# Fitting a nanobody to an acyl carrier protein

How do you grip an oily patch with acidic side chains along its edge? A binder has to cover the hydrophobic surface without stranding nearby charges away from water. That was the problem posed by a largely helical site on the acyl carrier protein of *Nitrosomonas marina*.

Target sequence: MSANKVVKGILSEKLGVDRRSIRMESRIGDDLGADSLKYLEIIIALESGLDIRIEDADAEKVVTVRDLLDVVRNEVDLKRQAKAA

Starting nanobody: QVQLVESGGGLVQPGGSLRLSCAASGSIGSDSERGWYRQAPGKQRELVAHIDYNGDTEYADSVKGRFTISRDNAKNTVYLQMNSLKPEDTAVYYCNEIQQIRPGPSGGGFGMRFSWGQGTQVTVSS

A model of the two together, with the target as the first chain:
């Protein structure tokens, strides 16, 4: 399952928004309605669902769906590369 | 540097009570949000209780009516009063701190900074 599909699915589930309305430029707080508690829940769900570690400093800088996807994809790619080595 | 230290965990019989404490040290503002999470072996860490900067609280359905979160801003400490404990409440309990960071000149972004404690074990066993 692609990182894009997983991220949009979790955002849709946790925030109660239609997955099809989620755009790369959507702001997780201002546009999708996440507060701090919901955002932390999204991070926890992503870490658990993808078996990755998202550093607090990286999570702090996320504003848009694209930002979140970039962080997640980087961690998934690093995990895949470490496994193949 | 912010450090969160939990205390008050232990072994208790079903139906008993415990009070967890989470003291914060370092540069933590009184407008932070605080919470308690728990993790049982082999399970995902889950929310137990949360208190925002306005004092509004939120609880997991499984603990409503039994657990109460409160904070003492003078001591920079949050508490979790756990009553009517059940074996299902057995877990490591973590406190956290969240500060909302909204960088940028327009305030259009959303971000947060968070910290976790080391955890305190709660075991409910007959």

All structures and outcomes here were computationally predicted, and none was tested in the lab.

In the starting model, the nanobody's framework residues Tyr37 and Trp116 covered the target's Leu40 and Ile44, while its third binding loop, CDR3, supplied much of the remaining interface. Each round made one swap in the reference, meaning the best design so far.

## Round 1: Phe114→Ile

Swapping Phe114 in CDR3 for isoleucine was predicted to be neutral, so the starting design remained the reference. The ring had rested against the target's Leu40, Asp56 and Ala59, whereas isoleucine only grazed Leu40 and Asp56. A smaller hydrophobic group apparently sufficed.

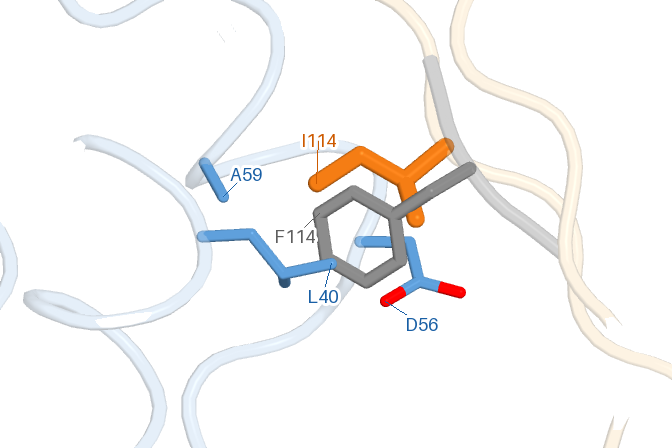
Phe114→Ile beside target Leu40, Asp56 and Ala59, with the old side chain in gray, the new one in orange and target residues in blue. The close-ups each come from a single predicted structure, whose polar contacts are dashed; a bond that most other predictions lack is treated as absent in the text.

## Round 2: Phe114→Arg

Arginine at the same position reduced predicted binding and was discarded. Unlike phenylalanine, it could not be placed reliably, so its contacts were unknown. One plausible reading is that a charge was poorly suited to the surface around target Leu40, even with the acidic Asp56 nearby.

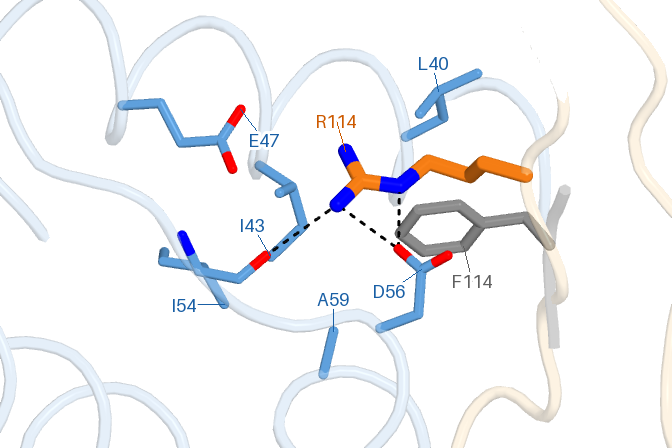
Phe114→Arg with target residues including Leu40, Glu47 and Asp56.

## Round 3: Gly109→Phe

Gly109→Phe in CDR3 left predicted binding unchanged, and the reference stood. Glycine had just brushed the target's Val63, and the new ring settled against it. The pairing was chemically sensible, but the extra hydrophobic contact brought no evident advantage.

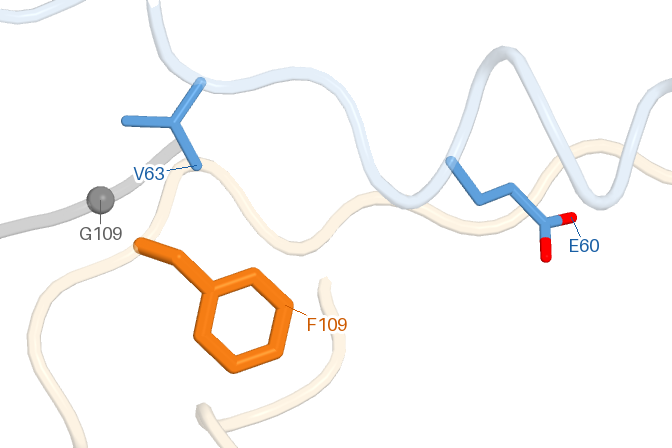
Gly109→Phe with target Glu60 and Val63.

## Round 4: Ile101→Tyr

With Ile101→Tyr, also in CDR3, the design ranked about level with the reference and was set aside. Isoleucine had made no consistent contact, and tyrosine reached only the edge of the target's Glu60, probably too lightly to matter.

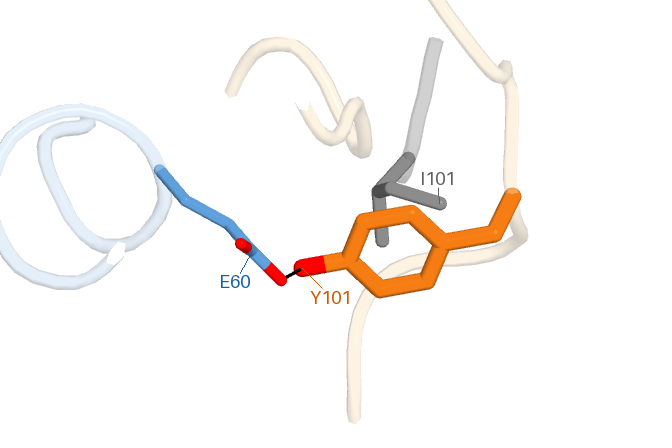
Ile101→Tyr with target Glu60.

## Round 5: Glu33→Gln

In CDR1, Glu33→Gln was predicted to be neutral and was not kept. Both side chains formed a hydrogen bond with the target's Ser36. Glutamine has glutamate's reach without its charge, which suggested that the charge contributed little.

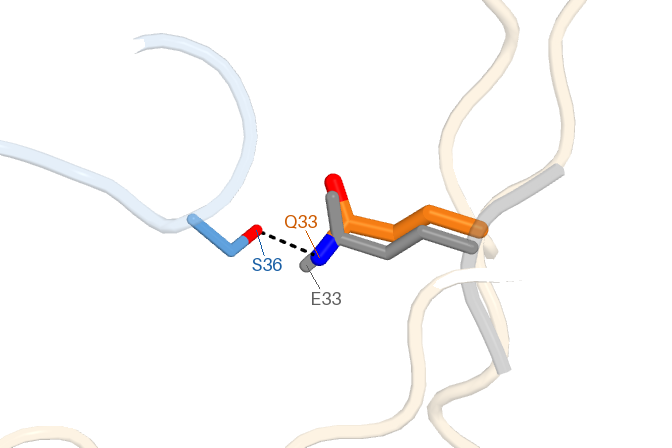
Glu33→Gln with target Ser36.

## Round 6: His50→Met

Predicted affinity decreased with His50→Met in CDR2, so histidine stayed. Its ring had lain against the target's Leu37, while the methionine variant gave no trustworthy geometry. A flexible chain may have been a poor substitute for a compact, polar ring.

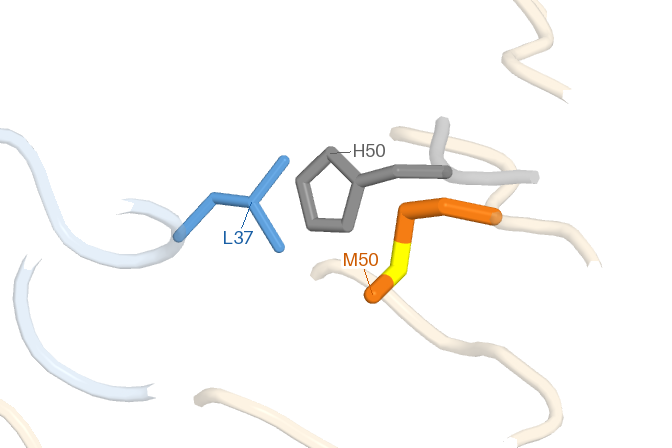
His50→Met with target Leu37.

## Round 7: Ile101→Phe

Ile101→Phe made no appreciable difference to predicted binding and was dropped. Neither residue engaged the target consistently. As with tyrosine, an aromatic ring seemed to find little to do here.

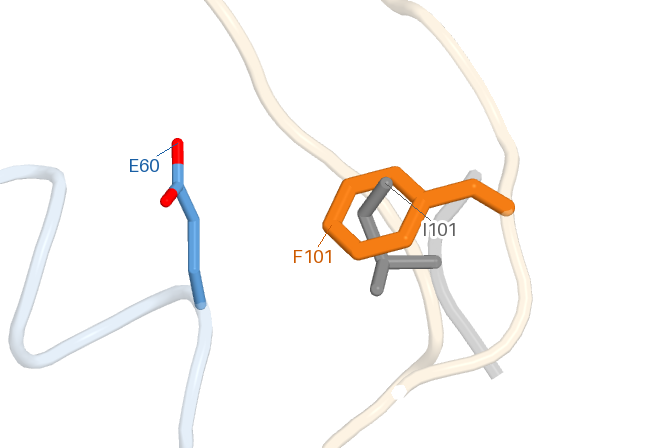
Ile101→Phe with target Glu60.

## Round 8: Gly108→Tyr

The CDR3 swap Gly108→Tyr was predicted to be neutral, leaving the reference in place. Glycine had no lasting contact with the target, and the much larger tyrosine gained none. The loop appeared to have room to spare at this point.

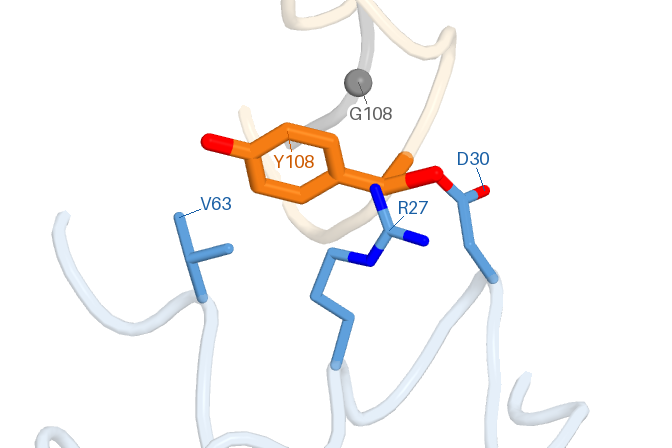
Gly108→Tyr with target Arg27, Asp30 and Val63.

## Round 9: Gly108→Asp

Predicted binding was also unchanged by Gly108→Asp, which was not retained. Like glycine, aspartate found no regular partner on the target. Nearby, the binder's Phe110 lost its contact with target Tyr39, at no apparent cost.

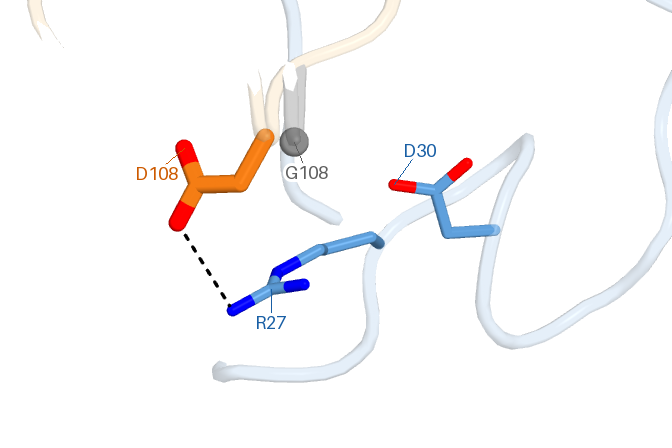
Gly108→Asp with target Arg27 and Asp30.

## Round 10: Glu33→Asp

Shortening Glu33 to aspartate left the ranking much the same and the reference intact. The hydrogen bond to target Ser36 gave way to a glancing touch, and the binder's Phe114 traded contact with target Ala59 for Glu60. Either the bond was dispensable or the rearrangement made up for it.

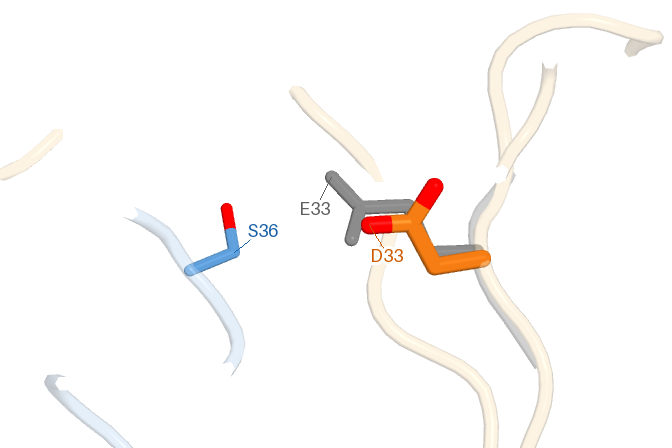
Glu33→Asp with target Ser36.

## Round 11: His50→Tyr

His50→Tyr was predicted to be deleterious and was rejected. Where histidine had leaned on the target's Leu37, tyrosine's placement was too uncertain to interpret. Taken with methionine, this suggested that neither hydrophobicity nor a ring alone was enough, and that histidine's particular size or polarity mattered.

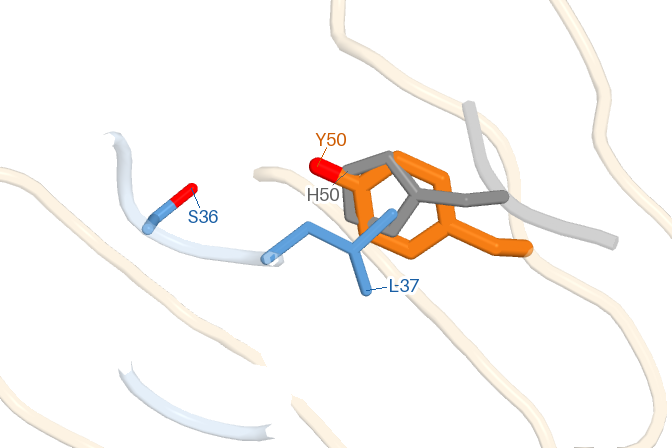
His50→Tyr with target Ser36 and Leu37.

## Round 12: Arg113→Lys

Predicted affinity held steady with Arg113→Lys in CDR3, and the reference kept its arginine. That arginine had lain along the target's Glu60 and formed a salt bridge with it, whereas lysine made no stable contact despite its matching charge. Surface salt bridges often add little because water solvates both partners well, which may have applied here.

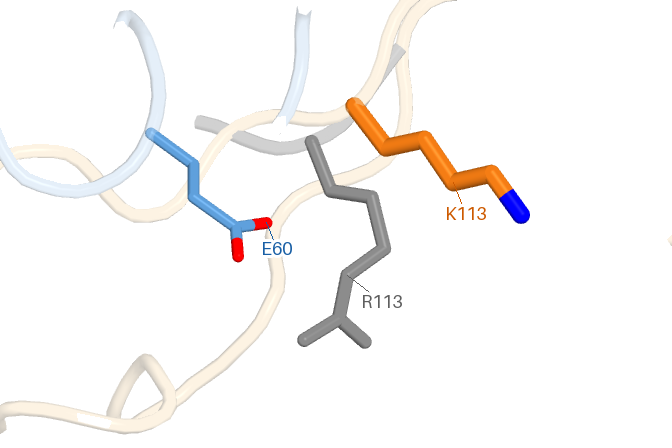
Arg113→Lys with target Glu60.

## Round 13: Gly109→Ile

Gly109→Ile ranked alongside the reference and did not replace it. Instead of glycine's faint touch on target Val63, isoleucine nestled against target Ile28 and Tyr39. The binder's Phe110 meanwhile let go of that same tyrosine, so the gain and loss may have cancelled.

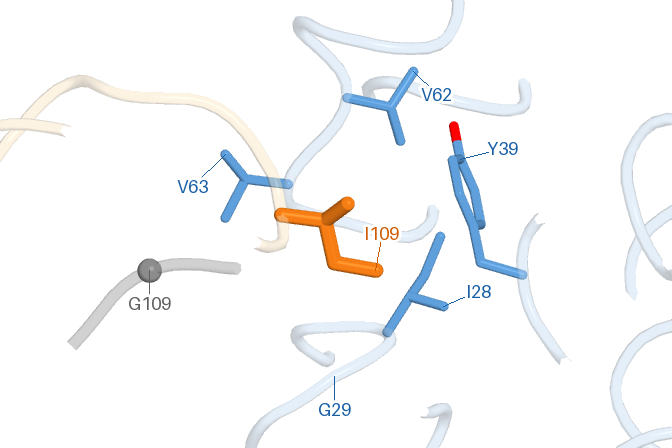
Gly109→Ile with target Ile28, Tyr39 and Val63, the old binder overlaid on the new pose.

## Round 14: Phe110→Trp

Enlarging Phe110 in CDR3 to tryptophan was predicted to be neutral, and the swap was not carried forward. Tryptophan preserved the contacts with the target's Gly29, Asp35 and Tyr39 and added Ala34, while its backbone formed a hydrogen bond with the backbone of target Val62. These richer contacts did not explain the flat result.

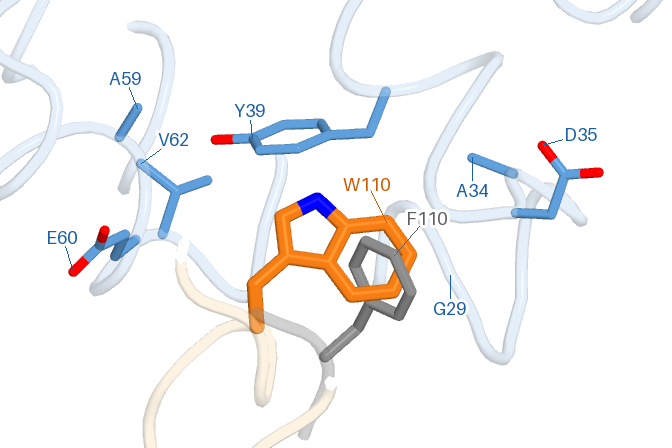
Phe110→Trp with target Gly29, Ala34, Asp35, Tyr39 and Val62.

## Round 15: Gly109→Ala

Gly109→Ala changed neither predicted binding nor the choice of reference. Alanine made firmer contact with target Val63 than glycine had, but the binder's Met112 came away from target Tyr39. Again, a local gain may have been offset further along the loop.

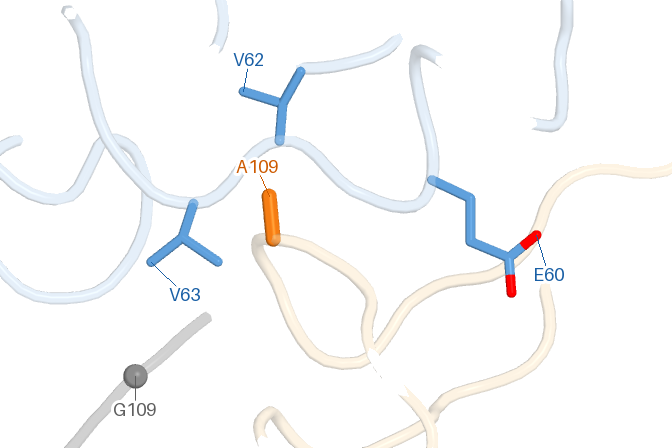
Gly109→Ala with target Glu60, Val62 and Val63, the old binder superimposed on the new pose.

## Round 16: Gly108→Ser

Serine in place of Gly108 was predicted to be neutral and was not adopted. It skimmed the target's Asp30, where glycine had made no persistent contact. With aromatic, acidic and small polar side chains all tolerated, this position seemed to contribute little.

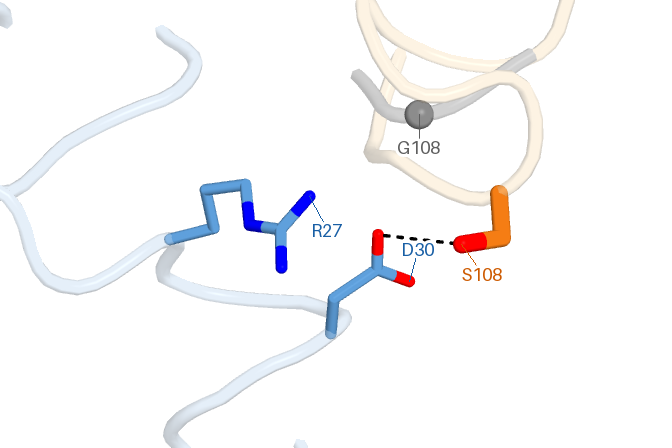
Gly108→Ser with target Arg27 and Asp30.

## Round 17: Met112→Phe

Met112→Phe in CDR3 improved predicted binding, and this design became the reference. Methionine had sat against the target's Ser36 and Tyr39; phenylalanine kept both and extended to Asp35. Elsewhere, the binder's Ile101 gained contact with target Glu60, and its Phe114 lost target Ala59.

A flat, rigid ring may have covered the start of this target helix better than flexible methionine, with less freedom to lose on binding. The shifts elsewhere suggested that resettling of the loop could also have helped.

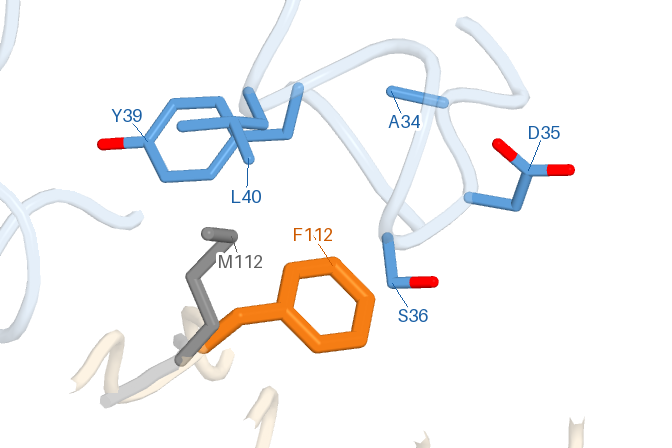
Met112→Phe with target Asp35, Ser36 and Tyr39.

## Round 18: Gly109→Thr

Added to the reference carrying Phe112, Gly109→Thr increased predicted affinity and was kept. Glycine had lightly touched the target's Asp30 and Val63, and threonine only grazed Asp30, so direct contacts did not account for the gain.

Threonine, which is small, polar and branched near the backbone, may have favored a useful loop shape. However, phenylalanine, isoleucine and alanine had been tried here only alongside Met112, so the benefit could have reflected threonine itself or its pairing with Phe112.

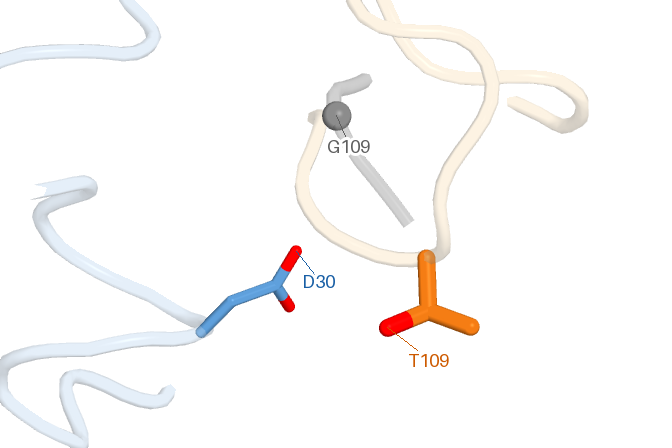
Gly109→Thr with target Asp30, the old binder overlaid on the new pose.

## The design with Met112→Phe and Gly109→Thr

The best design overall carried these two swaps and ranked far better than the start, although its modelled interface was only moderately confident.

Final nanobody: QVQLVESGGGLVQPGGSLRLSCAASGSIGSDSERGWYRQAPGKQRELVAHIDYNGDTEYADSVKGRFTISRDNAKNTVYLQMNSLKPEDTAVYYCNEIQQIRPGPSGGTFGFRFSWGQGTQVTVSS

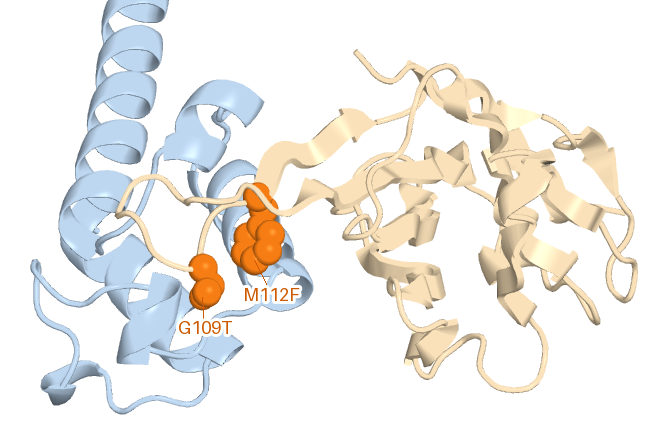
The whole final complex, with the target in pale blue, the binder in pale orange and its Thr109 and Phe112 side chains as orange spheres.

## What this target wants from a binder

The predictions favored a largely aromatic surface laid over the target's helical face. In the final model, the binder's Tyr37, Phe114 and Trp116 gathered around target Leu40, and its Tyr37 and Gln44 covered target Ile44. Binder Phe110 met target Ile28, Gly29 and Tyr39, while binder Phe112 lay on target Asp35 and Ser36. The binder's Pro105 and Ser106 also reached target Val63.

The clearest preferences in the nanobody were phenylalanine over methionine at 112, threonine over glycine at 109 once Phe112 was present, and histidine at 50, against target Leu37. Position 114 accepted either hydrophobic residue tried, and 110 either large aromatic. The hydrogen bond from binder Glu33 and the salt bridge from binder Arg113 could each be lost without a predicted penalty.

The predictions argued against arginine at 114 and against methionine or tyrosine at 50, and they offered no reward for extra bulk at 101 or 108. They favored keeping His50 and the hydrophobic cover over target Leu40, with Phe112 and Thr109 together in CDR3.